The binder covers a patch of helix faces, strand edges and loops on NADH dehydrogenase [ubiquinone] 1 alpha subcomplex assembly factor 3 from Pseudomonadota, where hydrophobic side chains lie among charged ones.

Target sequence: MHIQQDETTATYQIKRYEPGKIWINEACYEQSVIIRPHQLIVPWEPNQFADLTTRHFESLYDNKPDILLLGTGEISAIPSDDLLQELWQKGIGIEFMDSRRACFTYTVLAAEERNVAACIIIQ

Starting 88-residue minibinder: GLKEAIKDLIKALKKHGKPESFQKRLKKLKVDDKESIKELIEVFADILESFKGFRFKKNREKRKDLWDALDDLAEFLFENILFSDEDD

Co-folded model of the target and the binder:
């Protein structure tokens, strides 16, 4: 049994992920992205988890998602407490995981029509 | 398998005082039933939405079993439910 992603009303659907490549709709991107059901930001500046700062999330400040996912790259990594605290002060809490898990978690949430955004390090 | 992942999630939800409604919805599921799988995915999404955001590293370590259960379930759904028919 499976859930077909074509049953969603989302404009942007993640079709496949490999380290270094993400397929969204008909296109393959080799850059980090921020994806929401009706918005795609590519390129998203940080290529590596270590480059992340709070400014990289500024596009989300005016229309915050209910669920924000951070794909940390091929290997799961934990953001520093300082970064998490700075984002929290801006009203942003994030769920963090490796980028493969972020892609399929995003896909599940978008298929349930949730207000989700995923910031995915392509690494 | 899927039954084990659901059992672990229920145990973690109870341990960390998450709403009883999540636990009840998960306990009703029949994993061989299409409607139960749709409900499982909806409960998964509801649980993630119930998190109100801010996390320090210390808080994640405190709830590690809950996050491990959620990660295991998400991986199972992705690998076995969402994309399993594409291999055929």
């Amino acid at each position: 049994m499976h859930i077909q992603q074509d049953e969603t009303t989302a404009t942007y659907q993640i079709k496949r992920y490999e380290p270094g490549k993400i397929w969204i709709n008909e296109a393959c991107y080799e850059q980090s992205v921020i994806i929401r059901p009706h918005q795609l930001i590519v390129p998203w500046e940080p290529n590596q988890f270590a480059d992340l700062t709070t400014r990289h999330f500024e596009s989300l400040y005016d229309n915050k998602p209910d669920i924000l996912l951070l794909g940390t790259g091929e290997i799961s990594a934990i953001p520093s407490d300082d970064l998490l605290q700075e984002l929290w002060q801006k009203g942003i809490g994030i769920e963090f995981m490796d980028s493969r898990r972020a892609c399929f978690t995003y896909t599940v949430l978008a298929a349930e029509e949730r207000n989700v955004a995923a910031c995915i390090i392509i690494q | 398998g899927l039954k084990e992942a659901i059992k672990d999630l229920i145990k973690a939800l109870k341990k960390h005082g998450k709403p009883e409604s999540f636990q009840k919805r998960l306990k009703k599921l029949k994993v061989d039933d299409k409607e139960s799988i749709k409900e499982l995915i909806e409960v998964f999404a509801d649980i993630l939405e119930s998190f109100k955001g801010f996390r320090f590293k210390k808080n994640r370590e405190k709830r590690k079993d809950l996050w491990d259960a959620l990660d295991d379930l998400a991986e199972f759904l992705f690998e076995n439910i969402l994309f399993s028919d594409e291999d055929d």

All structures and binding outcomes here are computational estimates, and none has been measured. Every mutation is in the binder, and each mutant is built from and compared with the running best, initially the starting design.

Q: What does p.Asp71Thr + p.Asp85Arg do?

A: Predicted affinity increases, and this mutant becomes the running best. In binder helix 4, Asp71 forms a salt bridge with target Arg101. Thr71 gives that up but packs against both Arg101 and Met97, perhaps helped by its methyl group. Arg85 grazes target His2, and binder Phe54 gains a backbone hydrogen bond to target Ile94. Neither mutation can be credited alone.

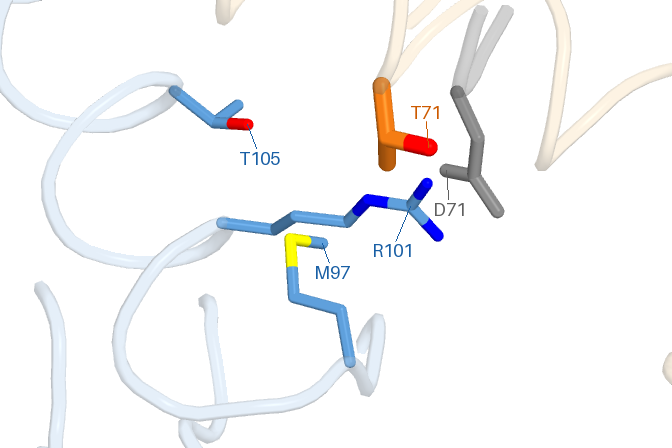
The p.Asp71Thr site with target Met97, Arg101 and Thr105; close-ups show old side chains in gray, new ones in orange and target residues in blue. Dashes in these pictures mark polar contacts in a single prediction; only those that persist from model to model count as bonds in the text.

Q: How does p.Asp33Glu + p.Thr71Val + p.Arg85Gln fare?

A: Predicted affinity decreases sharply, and no reliable complex emerges. Valine keeps the shape of Thr71 but lacks its hydroxyl, which might matter beside target Arg101. Binder Asp33 and Arg85 only brush the target, and the cause remains uncertain.

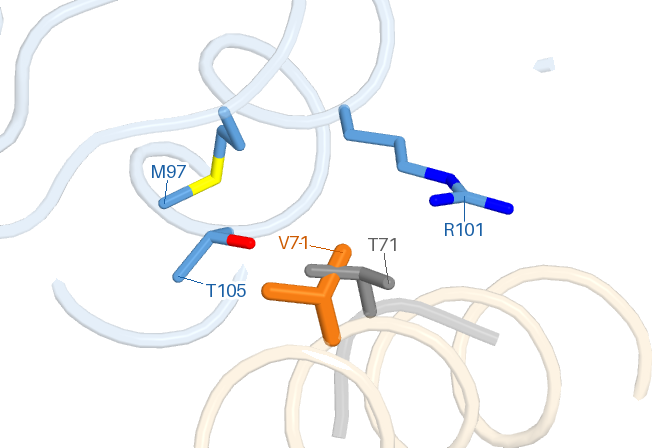
The p.Thr71Val site with target Met97, Arg101 and Thr105.

Q: What follows from p.Ala45Trp + p.Phe51Ile + p.Arg85Ser?

A: Predicted affinity decreases. In binder helix 3, Ala45 rests against target Arg114. Trp45 also reaches target Asp66, Ile67 and Leu109, but binder Asp46 and Glu49 lose their salt bridges to Arg114, suggesting that the large ring crowds them out. Ile51 keeps a faint contact, while Ser85 has no lasting one.

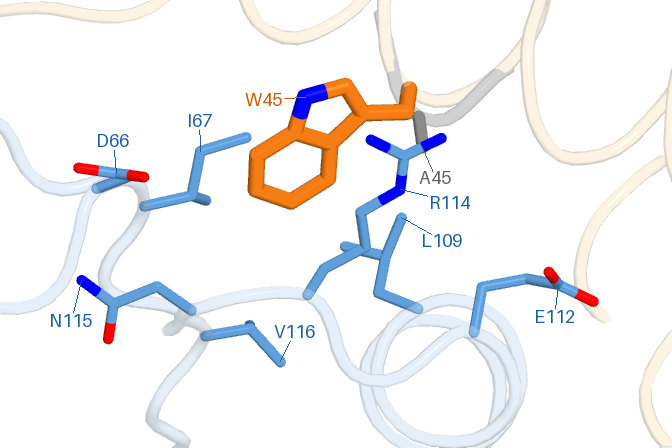
The p.Ala45Trp site with target residues including Asp66, Ile67, Leu109 and Arg114.

Q: What about p.Lys52His + p.Trp67Arg?

A: This pair decreases predicted affinity. In the binder loop, Lys52 skims target Trp88, Gly93 and Glu95, whereas His52 skims only Gly93. Binder Trp67 packs against target Glu95, but its arginine replacement meets Phe96 instead. Binder Phe54 loses its backbone hydrogen bond, so loop rearrangement may contribute.

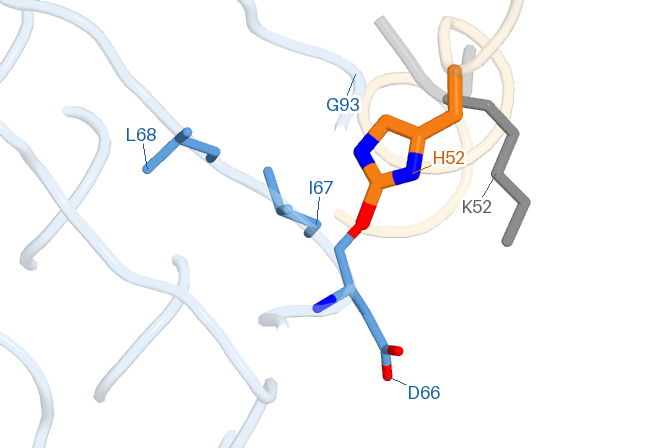
The p.Lys52His site with target Asp66, Ile67, Leu68 and Gly93.

Q: What is the effect of p.Ala45Ser + p.Gly53Asp + p.Arg60Leu?

A: There is a large decrease in predicted affinity. Ser45 adds contact with target Glu112, and Leu60 still packs against target Phe96. Asp53, however, loses glycine's light contacts around target Ile94, and binder Phe54 loses its hydrogen bond there. The loop may depend on glycine's flexibility in this pose.

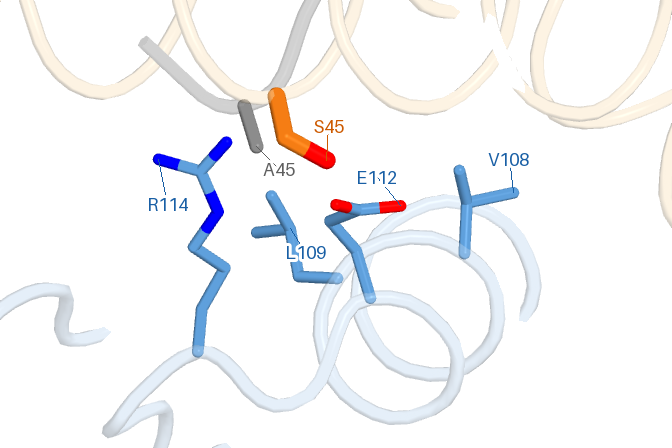
The p.Ala45Ser site with target Val108, Leu109, Glu112 and Arg114.

Q: How does p.Phe44Tyr + p.Asp46Glu + p.Glu79Ala compare?

A: Predicted affinity decreases steeply. Binder Phe44 lies on target Thr105, Val108 and Leu109; Tyr44 loses Val108, and its hydroxyl may suit this largely nonpolar patch poorly. Glu46 keeps aspartate's charge but not its salt bridge to target Arg114, suggesting that length matters. Ala79 drops a marginal contact with target Arg100.

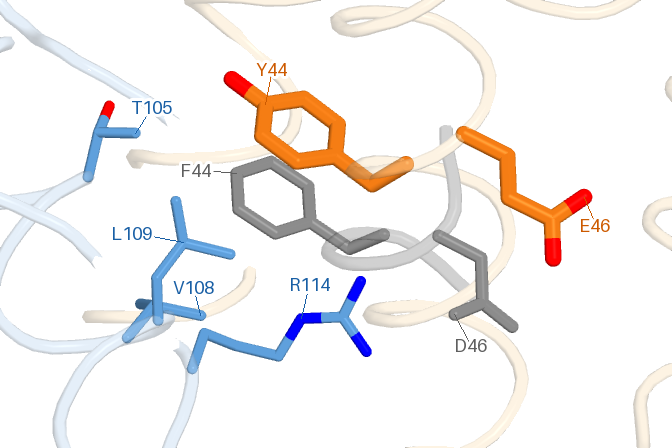
The p.Phe44Tyr and p.Asp46Glu sites with target Thr105, Val108, Leu109 and Arg114.

Q: What happens with p.Asp33Glu + p.Ala45Arg + p.Leu77Asp?

A: Predicted affinity decreases greatly, with no trustworthy placement of the binder. Arg45 would put a long, positive side chain beside target Arg114, and Asp77 would put a charge where leucine covers target Val108. Either is a plausible cause, though Glu33 cannot be excluded.

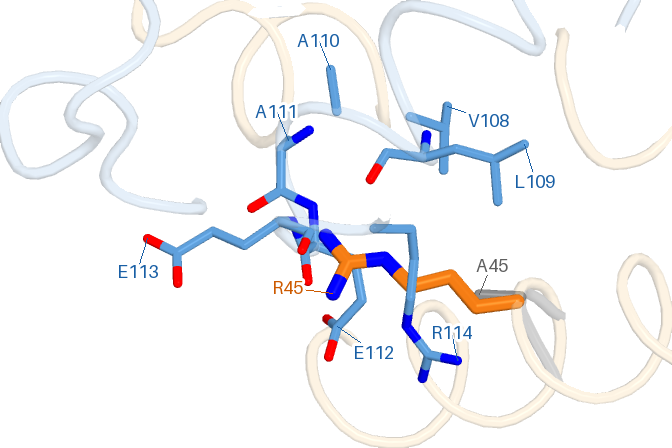
The p.Ala45Arg site, overlaid on the earlier design's pose, with target residues including Leu109, Glu112 and Arg114.

Q: What comes of p.Glu42Lys + p.Phe44Trp + p.Leu48Phe?

A: Predicted affinity increases, making this the running best. Lys42 replaces a negative charge near target Glu112, probably relieving repulsion. Trp44 keeps its predecessor's contacts, while Phe48 extends from target Leu109 to Leu69, Glu95 and Thr105, apparently filling the space better than leucine. The binder shifts, bringing its Ile81 onto target Thr107 and Val108. Binder Phe54 loses its hydrogen bond, which therefore seems dispensable.

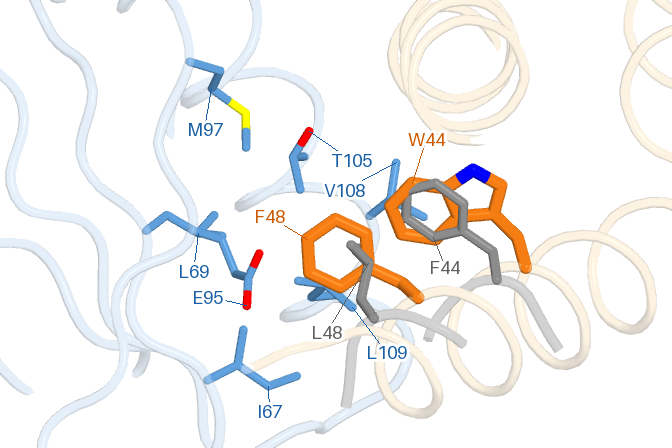
The p.Leu48Phe and p.Phe44Trp sites with target residues including Leu69, Glu95, Thr105, Val108 and Leu109.

Q: What does p.Lys57Ala + p.Arg63Lys + p.Asp87Asn change?

A: Predicted affinity increases, and these mutations are carried into the running best. Ala57 keeps lysine's packing against target Ile78 but gives up a salt bridge to Asp81. Binder positions 63 and 87 have no stable target contact before or after. Binder Arg55 regains contact with target Trp88, but the contacts do not clearly explain the gain.

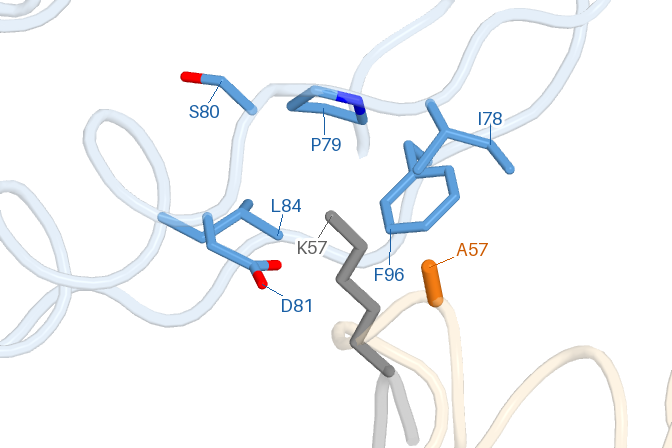
The p.Lys57Ala site with target residues including Ile78, Asp81 and Phe96.

Q: Where does p.Lys52His + p.Phe56Tyr lead?

A: It decreases predicted affinity. His52 packs against target Ile67 and Glu95, where lysine only grazes Glu95, while Tyr56 loses a faint contact with target Phe96. The binder moves, separating its Arg55, Ala57 and Ile81 from target Trp88, Ile78 and Thr107 respectively. Those losses may outweigh the local gain.

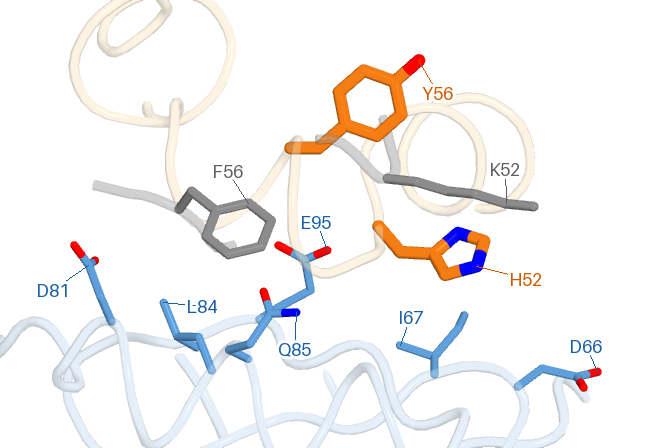
The p.Lys52His and p.Phe56Tyr sites with target residues including Ile67, Asp81 and Glu95.

Q: And p.Lys52His + p.Phe56Tyr + p.Glu79Tyr?

A: Predicted affinity is about level with the running best, which stays. Tyr79 packs against target Phe104, where glutamate has no lasting contact, and His52 now hydrogen-bonds to target Glu95 and the Asp66 backbone. Only Tyr79 differs from the previous mutant, so it appears to offset that loss, perhaps through aromatic packing.

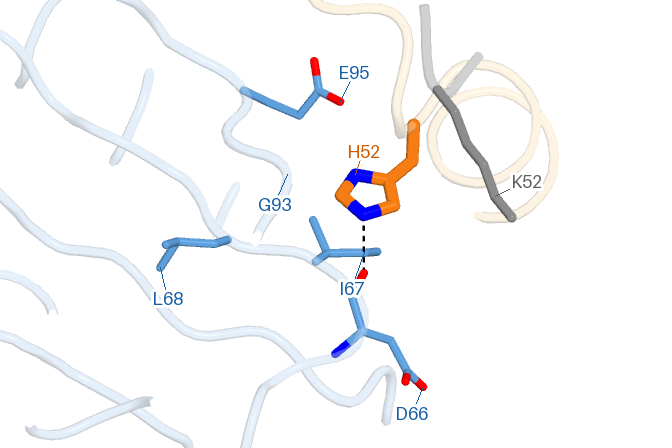
The p.Lys52His site with target residues including Asp66, Ile67 and Glu95.

Q: What results from p.Phe48Gln + p.Phe78Met + p.Arg85Leu?

A: A major decrease in predicted affinity results, leaving the binding geometry unresolved. Polar glutamine replaces the ring against target Leu69 and Leu109, and flexible methionine replaces the ring against target Phe104 and Thr107. Losing this aromatic packing is a likely cause, although the arginine touching target Gln13 also goes.

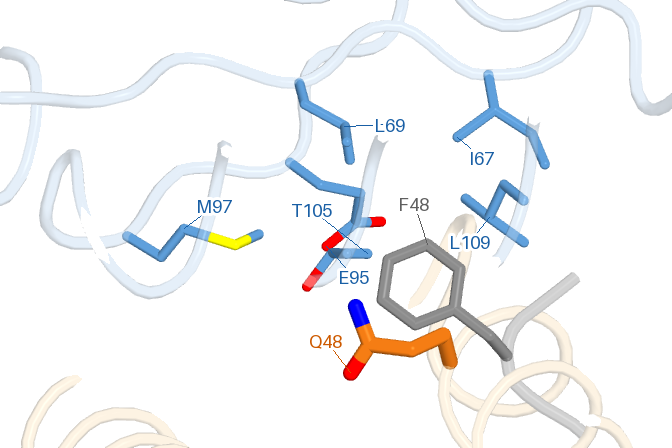
The p.Phe48Gln site with target residues including Leu69, Glu95, Thr105 and Leu109.

Q: How does p.Val31Leu + p.Glu49Asp perform?

A: Predicted affinity decreases. Asp49 preserves the salt bridge to target Arg114 but loses glutamate's packing against Ile67. The pose changes, and binder Ile81 leaves target Thr107 and Val108. Binder position 31 stays off the interface, so the shorter acid is the likelier cause.

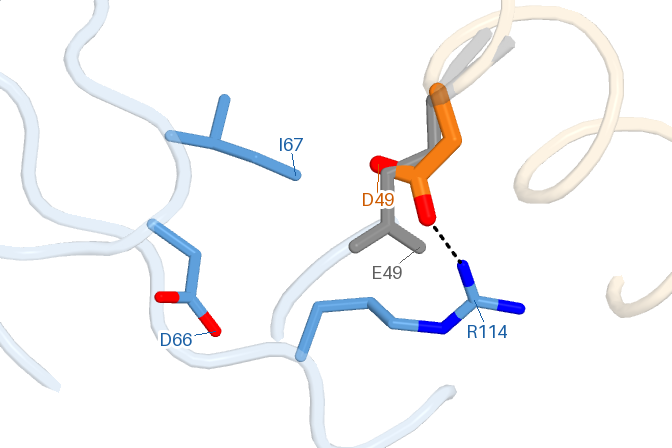
The p.Glu49Asp site with target Asp66, Ile67 and Arg114.

Q: What does p.Gly53Lys + p.Glu79Tyr bring?

A: Predicted affinity is essentially unchanged, and the running best stands. In this pose, neither glycine nor lysine at binder position 53 holds a target contact. Tyr79 again meets target Phe104, while binder Trp67 loses target Met97. The added aromatic contact brings no net gain here.

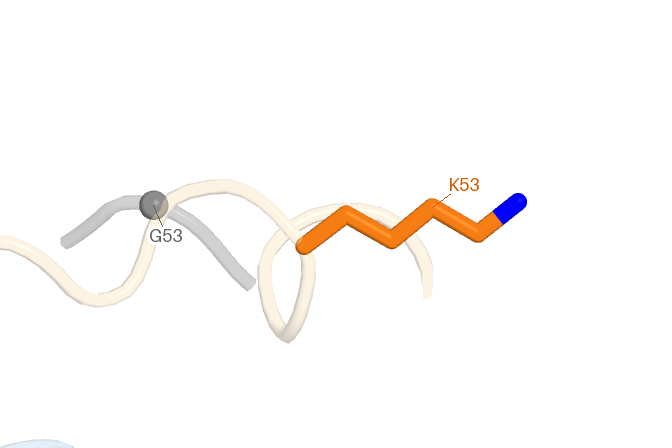
The p.Gly53Lys site, with the old binder overlaid on the new pose and no target residue near enough to draw.

Q: What happens with p.Ile41Val + p.Lys52Met + p.Asp72Leu?

A: Predicted affinity decreases markedly. Val41 still touches target Glu112, and Met52 packs against target Ile67 and Glu95. Leu72, however, cannot keep aspartate's salt bridge to target Arg101. The binder also shifts, pulling its Ile81 off target Thr107, Val108 and Ala111. Both losses plausibly loosen helix 4.

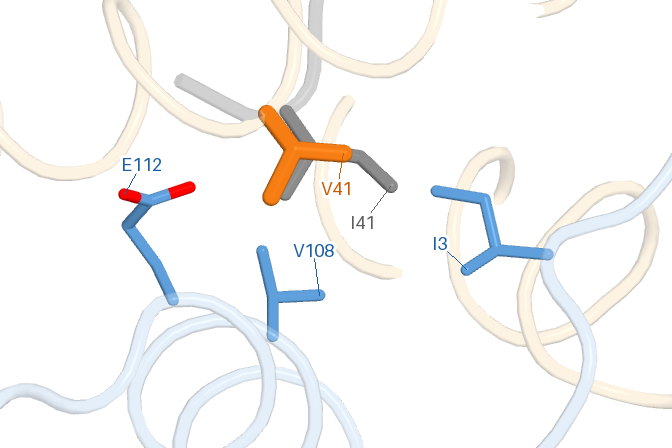
The p.Ile41Val site with target Ile3, Val108 and Glu112.

Q: How does p.Ala45Asp + p.Asp46Trp turn out?

A: Predicted affinity decreases heavily, and the complex cannot be modelled with confidence. Asp45 would place a negative charge where alanine meets target Glu112, while Trp46 removes the acid paired with target Arg114. Repulsion and a lost salt bridge could both contribute.

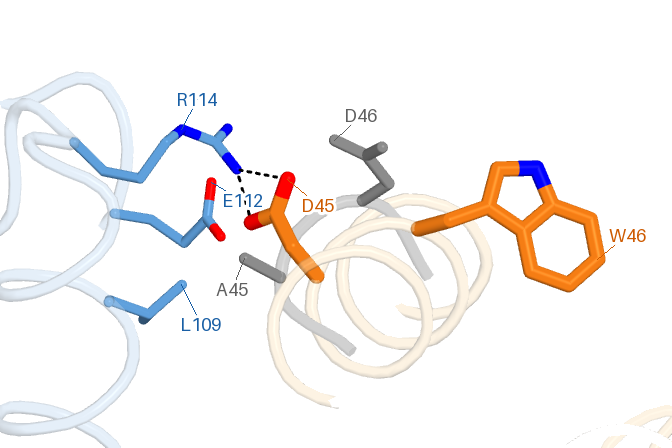
The p.Ala45Asp and p.Asp46Trp sites with target Leu109, Glu112 and Arg114.

Q: What is the outcome of p.Ile41Phe + p.Arg60Glu + p.Asp68Asn?

A: The mutant shows a decrease in predicted affinity. Phe41 adds target Val108 to the contact with Glu112, but Glu60 loses arginine's packing and hydrogen bond to the backbone of target Phe96. Asn68, like aspartate, only brushes target Arg101. The binder shifts and its Ile81 leaves target Thr107 and Val108, possibly displaced by the bulkier Phe41.

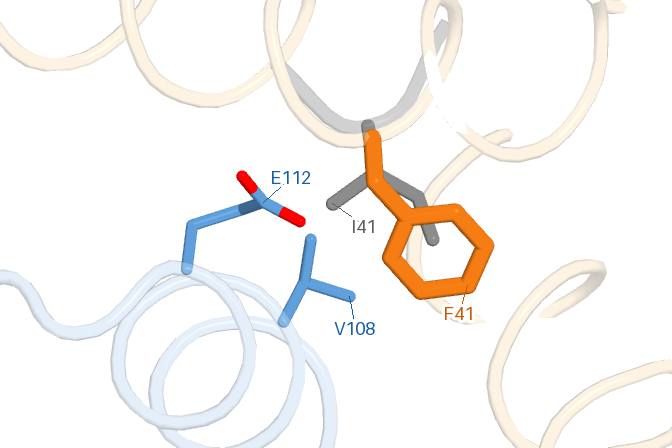
The p.Ile41Phe site with target Val108 and Glu112.

The best design overall carries p.Glu42Lys + p.Phe44Trp + p.Leu48Phe + p.Lys57Ala + p.Arg63Lys + p.Asp71Thr + p.Asp85Arg + p.Asp87Asn. Its interface is confidently modelled, and its predicted affinity is far above that of the start.

Final sequence: GLKEAIKDLIKALKKHGKPESFQKRLKKLKVDDKESIKELIKVWADIFESFKGFRFAKNREKKKDLWDALTDLAEFLFENILFSREND

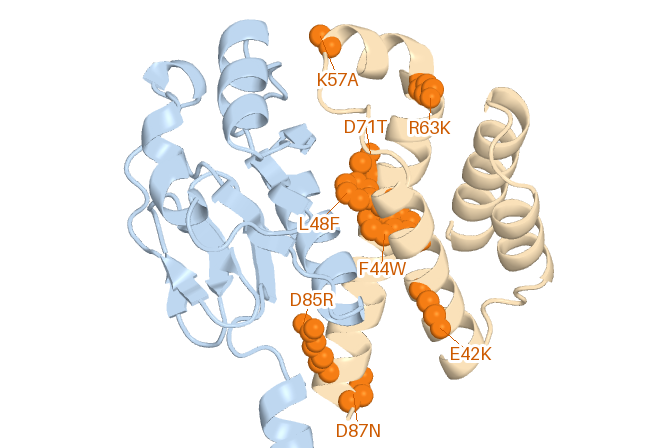
The whole final complex, with the target in pale blue, the binder in pale orange and side chains that differ from the start as orange spheres.

Because mutations come in groups, individual preferences are inferences. The predictions favor hydrophobic coverage of the target helix around Phe104 to Leu109, with aromatic rings at binder positions 44, 48 and 78 and aliphatic side chains at 77 and 81. Around this core, they favor binder Asp46 and Glu49 paired with target Arg114, Thr71 and Asp72 beside target Arg101, Arg60 reaching the backbone of target Phe96, and Lys42 rather than an acid near target Glu112. Binder position 45 appears best left as alanine. The changes to avoid are polar residues in the hydrophobic core, altered lengths of the acids facing target Arg114, and extra local contacts that come at the cost of binder Ile81's packing.